Scientist: How does a small protein grip a site that mixes an exposed strand edge, greasy patches and charged side chains? The target is an ATP-grasp domain-containing protein from Chloroflexota, possibly just one domain, and the binder is a 66-residue minibinder.

Target: MNAWRVGLIYNMKKNVHVEPDAPTDALAEYDSVETVEALQEALEAGGNNVIRLEANETLLDSVRRIAPDICFNIAEGLRGDARESHVPAILEMLDIPYTASKVLGHAISLDKAATKRIWRDSGLPTAPFQVFHYGDEPLDPSLAFPLFVKPVHEGTGMGINSDSVTYDEAELRQQVQWVLKTYRQPALVESYLPGREFTVGLIGNRFLPGERSRNGLYDDRGYHLFPVLEIDANQGVGGGLYNVDAKSTVPGELGSPLYFCPADIPASLETELKELSVAAFEAIDALDVSRVDFRLGEDGRPYLIEINTLPGLNPVVSDICIMAHAEGMEYSRLINEILLLAAERYTREGKNLLVAPMVYQLPLREEVPVPRGKTNKWGRT

Starting binder: SEPRVEVIRAFEGELIVIRVYLEDSLVVIFASPDISEERLEDVVERIDEVKRDPKTYEKIAEIVYS

Predicted structure:
Amino acid sequence: MNAWRVGLIYNMKKNVHVEPDAPTDALAEYDSVETVEALQEALEAGGNNVIRLEANETLLDSVRRIAPDICFNIAEGLRGDARESHVPAILEMLDIPYTASKVLGHAISLDKAATKRIWRDSGLPTAPFQVFHYGDEPLDPSLAFPLFVKPVHEGTGMGINSDSVTYDEAELRQQVQWVLKTYRQPALVESYLPGREFTVGLIGNRFLPGERSRNGLYDDRGYHLFPVLEIDANQGVGGGLYNVDAKSTVPGELGSPLYFCPADIPASLETELKELSVAAFEAIDALDVSRVDFRLGEDGRPYLIEINTLPGLNPVVSDICIMAHAEGMEYSRLINEILLLAAERYTREGKNLLVAPMVYQLPLREEVPVPRGKTNKWGRT
Amino acid sequence: SEPRVEVIRAFEGELIVIRVYLEDSLVVIFASPDISEERLEDVVERIDEVKRDPKTYEKIAEIVYS
């Protein structure tokens, strides 16, 4: 029986000081107590001993003192254009294994322009774009309106509003200046993609020759691709945009977007989205888990928008968890598979993490679960 | 599995999540915690009435976006 001491590393939303002039969505990517508790429960159900480690300025000392066997990292960091790499860098300096991508993968994925350059160089479909550092740069004449404006180094949905789609140069310059001032980072300007929006979650790592799935979950390459999630934002509070406000509805309203999984799409498009997700993941050397976002262009073809190498892991609201739930994967299974993927990588590197396989406790045989609605005042069961 | 509708209060009640389980798919809808009980109950009942309809997604969208 294996029981790792797992360092659960996170940024707690309630403990973060927000400057008075911070953007209204400054806390959108930080973790709730609910998420941290769900992760701890899932990891404990996998047989692990969990130690919570908040990713603040004391982390180096606390993680060194605790000396966990492996860390489950969800910390997105506070400040900086490579802030998602802060925890990985500390853990690598201390020679402590951890889940998810490493320093370079996180830093690239956080920089939407760097990511798009790598995808373009790899021949992967992504919209044409230009980065604005000062706002007075000459607009590339090959870019045609409408143009979409967003911050370069923010997470999904951050810094996007109803003015993000621009129809002329005056609107573009105004929105670019708003991003530069409000977020204090470069603005990414890209050709607007008007079509349907999808996201694809995956877990896994490319198999070495001769390797195969231990439990039948992973394909012959080493990946599990979740059912495609469609995000229908056209009538939502975000004005047809997927952003932080779309998950937080206007007061007194029923929220949009709608999320449905699996997306109602032809099998050929589903396959293409999944294959592009693997290619996008590998192009930046991502590891263990990611979520890849797409929109269709006017041509009806999928274009890569961004990759999230630290996708949210709230069991109820996070996109990858919705996808896992839609295929019947229990939350604890998802979380412990991510941990095992990292442990396998480190074992190949000479760490002794997989001395014996991690074993999940099997369900009792009294009843094969048939989904039943939870009883609450809104649900009928 | 049987189609059903579930309501969850997430983030210590700061977000309402409606899960609609269909025969082979899942629809997720978010609502403001400030939504009236009457509005929420009406929406849930209307979704429950159409959960087996061949055009279930379109009807759910009509309910949410109307």

Colleague: Every structure and outcome here is computed, so plausible but unconfirmed by measurement. The binder's third strand pairs with the backbone of target Y259 and C261, while its other strands and its helices cover the neighbouring surface.

Scientist: The first round swaps binder V to Y at position 7, D to L at 24, F to D at 30 and Y to F at 57. What happens?

Colleague: It ranks far worse than the start, with no reliable placement. Binder F30 originally lies against target Y259 and V317, and binder Y57 hydrogen-bonds to target D232. Burying a carboxylate or losing that hydroxyl could be costly, but no swap is isolated.

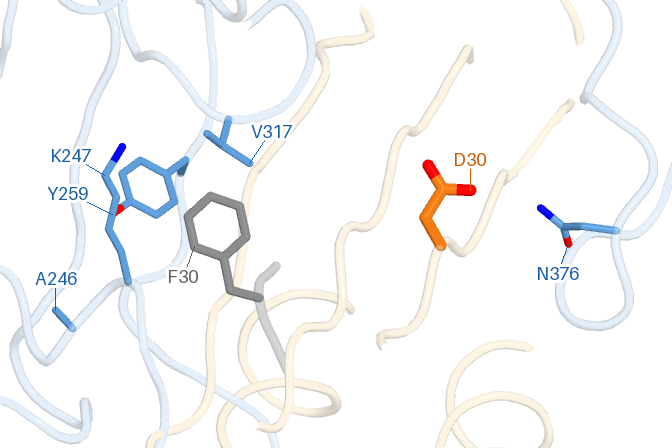
F to D at position 30, overlaid on the earlier pose near target Y259 and V317, with the old side chain gray, the new orange and target residues blue. Here and below, any dashes link polar atoms that lie close in one sampled model; a bond that most other predictions lack is treated as absent in the text.

Scientist: And V to Q at position 7, L to K at 15, F to V at 30 and S to T at 32?

Colleague: Computed binding holds about level, so the start stays. In a shifted pose, binder V30 only grazes the target, while binder T32 meets target T249, P251 and G252. Gains may offset losses.

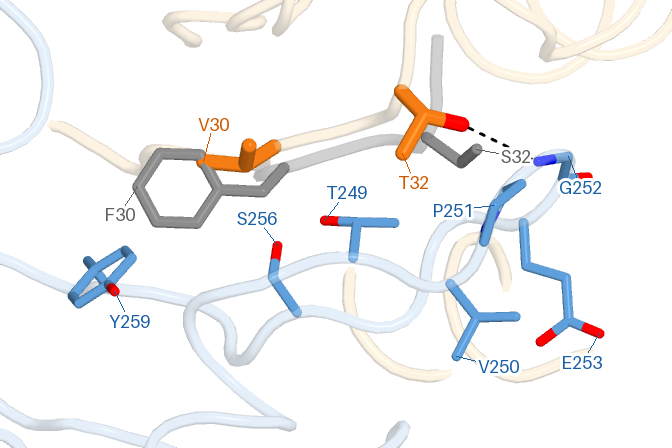
F to V at position 30 and S to T at 32, near target T249, P251, G252 and Y259.

Scientist: What about V to M at position 7, F to Y at 11, F to M at 30 and S to V at 32?

Colleague: That is a far poorer predicted binder, and its placement is uncertain. Binder F11 normally rests on target S32, N314 and V317, where an added hydroxyl might fit badly, though any of the swaps could contribute.

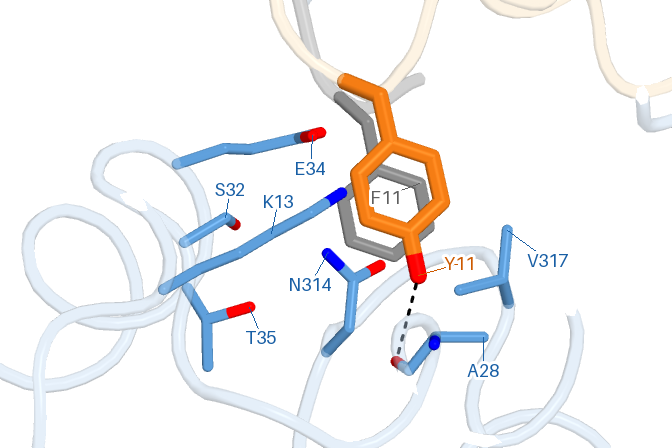
F to Y at position 11, near target S32, E34, N314 and V317.

Scientist: Suppose the only swap is I to Y at position 8?

Colleague: It is predicted to impair binding. Isoleucine on the first strand sits against target V316, whereas tyrosine hardly reaches it and the binder shifts. A compact aliphatic group probably fits that valine better.

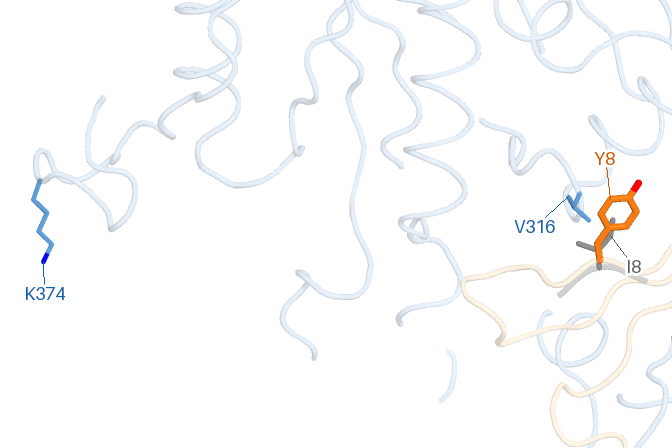
I to Y at position 8, near target V316 and K374.

Scientist: How does E to D at position 12 fare?

Colleague: It ranks alongside the start. Either acid in this loop just brushes target E34, so shortening it apparently sacrifices little.

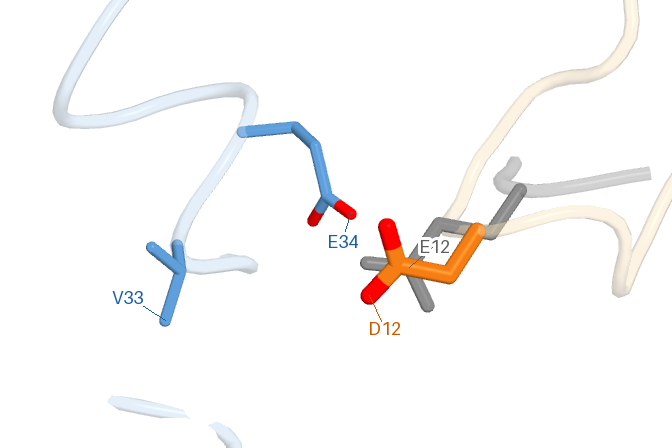
E to D at position 12, near target V33 and E34.

Scientist: And L to V at position 40, in the first helix?

Colleague: Computed binding is essentially unchanged. The pose moves, but neither side chain keeps a lasting contact with the target.

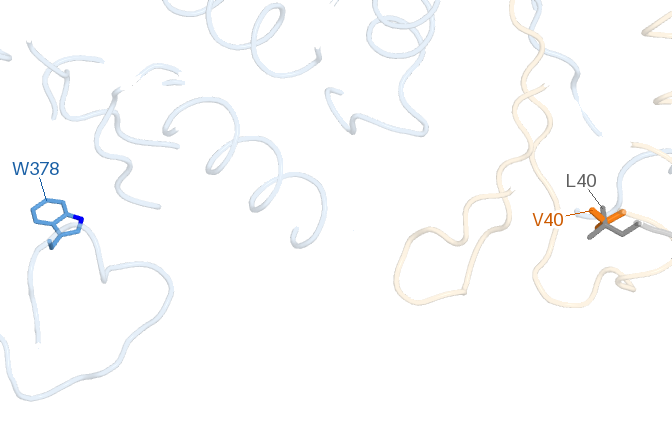
L to V at position 40, with target W378.

Scientist: The next round combines R to Y at position 19, Y to D at 21, A to P at 31 and E to K at 37.

Colleague: Computed binding goes down. Binder R19 and Y21, on the second strand, both hydrogen-bond to target H325. The new Y19 still leans on that histidine, but both bonds vanish. Binder P31 also loses alanine's contact with target L254, and proline can distort a strand. Any of these losses might matter.

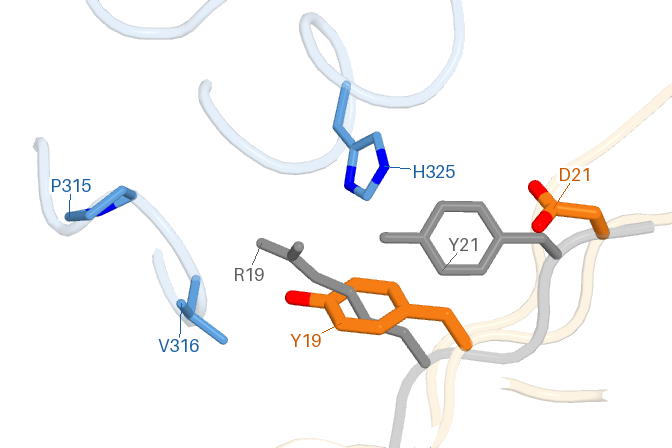
R to Y at position 19 and Y to D at 21, near target P315, V316 and H325.

Scientist: What does S to T at position 1 do?

Colleague: The ranking hardly moves. Although the pose shifts, this end of the binder has no persistent target contact with either residue.

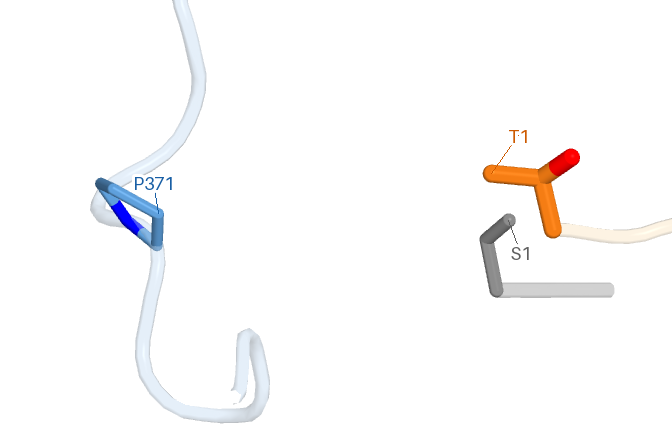
S to T at position 1, with target P371.

Scientist: And Y to S at position 65, in the second helix?

Colleague: It is a comparable predicted binder to the start. Tyrosine hydrogen-bonds to the backbone of target D232 and covers target L258, while serine merely skims target Q235. Binder Y57 also loses its hold on D232 and L258. The contacts don't readily explain why this costs so little.

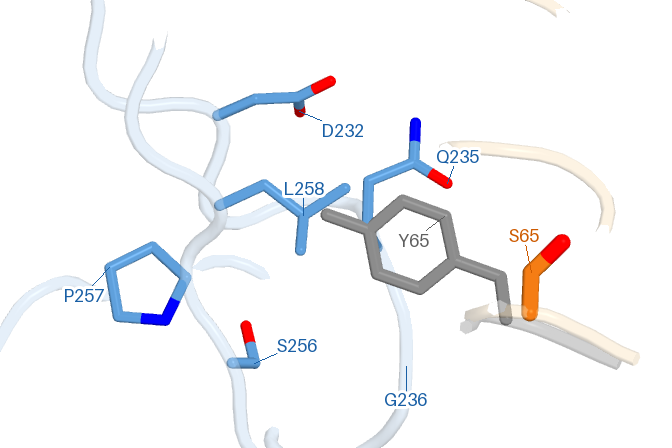
Y to S at position 65, near target D232, Q235 and L258.

Scientist: What about F to Q at position 30 alone?

Colleague: It ranks about the same, leaving the start as the running best. Glutamine gives up the ring's contacts with target Y259 and V317 but keeps the backbone hydrogen bond to target G255, and binder V28 now lies against Y259. The ring seems dispensable.

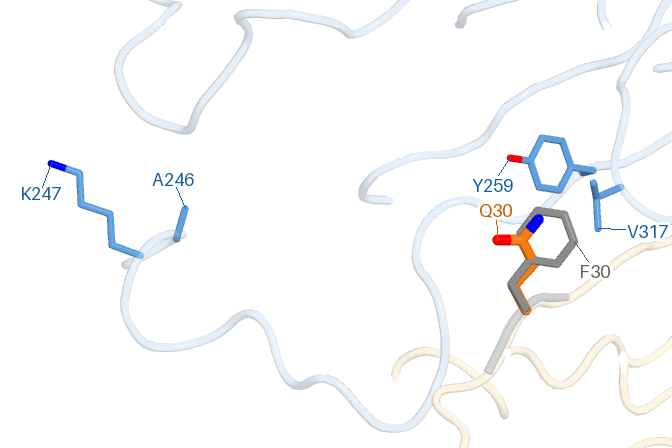
F to Q at position 30, near target K247, Y259 and V317.

Scientist: And Y to R at position 65?

Colleague: Computed binding goes up, making this the running best. Arginine keeps the bond to the backbone of target D232 and adds a salt bridge to its side chain. It also bonds to the backbone of target S256 and rests against target N234. Since serine changes little, reach and positive charge probably supply the gain.

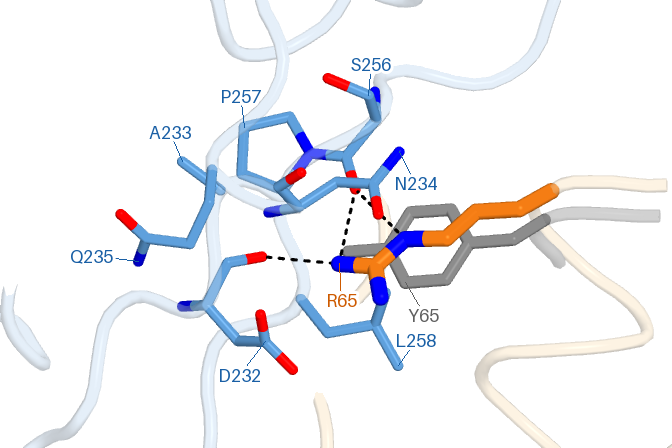
Y to R at position 65, near target D232, N234 and S256.

Scientist: With R65 kept, what does Y to R at position 57 do?

Colleague: It is predicted to improve binding and is carried forward. On the same helix, tyrosine contacts target D232, L258 and F260. Arginine stays against F260 and forms a salt bridge with target E230. That attraction seems to outweigh the nearby positive charge of target R196.

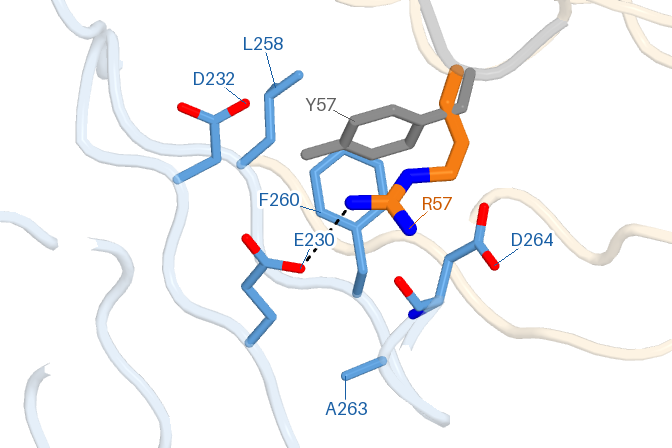
Y to R at position 57, near target E230, D232 and F260.

Scientist: Next come L to F at position 15, R to Q at 19, D to W at 34 and V to F at 64.

Colleague: This ranks far worse than the running best, which stays. Binder position 19 loses its hydrogen bond to target H325, and position 15 leaves target V317 for target L27. The shifted binder also loosens its packing around target P251, G252 and L254. The larger rings may crowd the interface, but their effects can't be separated from the lost bond.

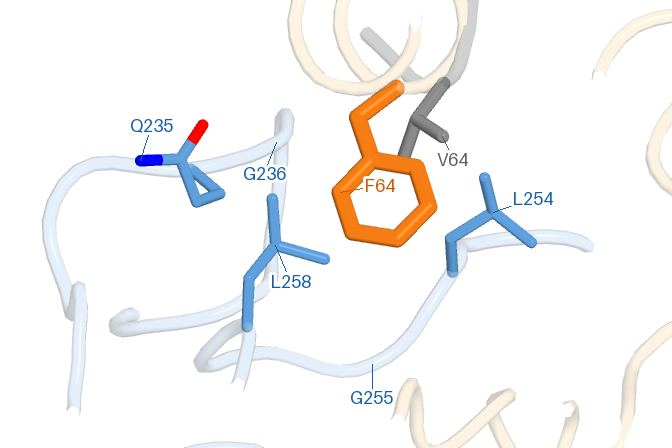
V to F at position 64, near target Q235, L254 and L258.

Scientist: How about F to L at position 11, D to M at 34, K to N at 55 and T to A at 56?

Colleague: That is a better predicted binder, and all four swaps are kept. Binder L11 retains the backbone bond to target E34 and the contact with target V317, while neighbouring binder E12 gains hydrogen bonds to target V33 and E34. Binder M34 settles against target P251, a nonpolar ring that aspartate only grazes. Binder positions 55 and 56 make no lasting contact. The swaps at 11 and 34 are plausible contributors, though neither is tested alone.

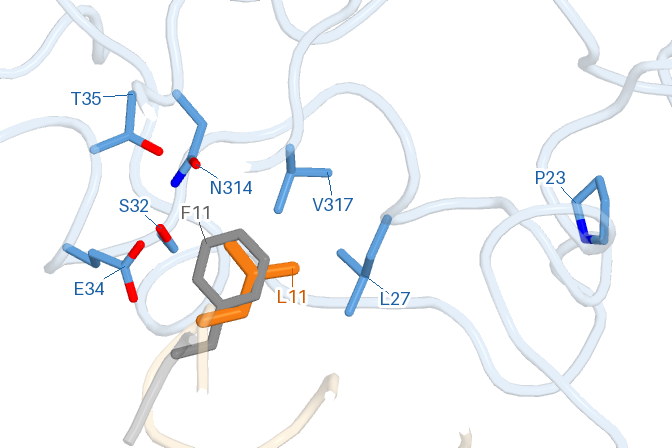
F to L at position 11, near target E34, N314 and V317.

Scientist: Which design is best overall?

Colleague: The one carrying L11, M34, N55, A56, R57 and R65, which ranks far better than the start and has a confidently predicted interface.

Its sequence: SEPRVEVIRALEGELIVIRVYLEDSLVVIFASPMISEERLEDVVERIDEVKRDPNAREKIAEIVRS

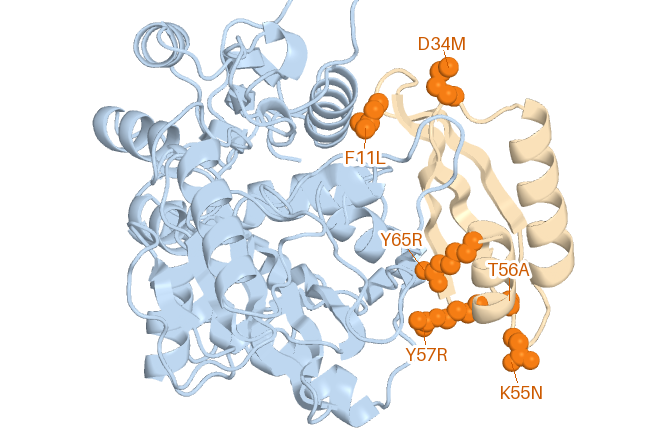
The whole final complex, with the target pale blue, the binder pale orange and side chains that differ from the start as orange spheres.

Scientist: So what does this target want from a binder?

Colleague: The predictions favor backbone pairing through binder positions 26, 28, 30 and 32, surrounded by nonpolar side chains on target L254, L258, V316 and V317. The clearest gains come from arginines at binder 57 and 65, facing target E230 and D232. Isoleucine is favored over tyrosine at binder 8, while 30 tolerates glutamine.

Less certainly, because the evidence comes from combined swaps, they favor hydrogen-bonding side chains at binder 19 and 21 for target H325, with leucine at binder 11 and methionine at 34. On the same footing, avoid aspartate at binder 30, proline at 31, and large rings added together at 15, 34 and 64.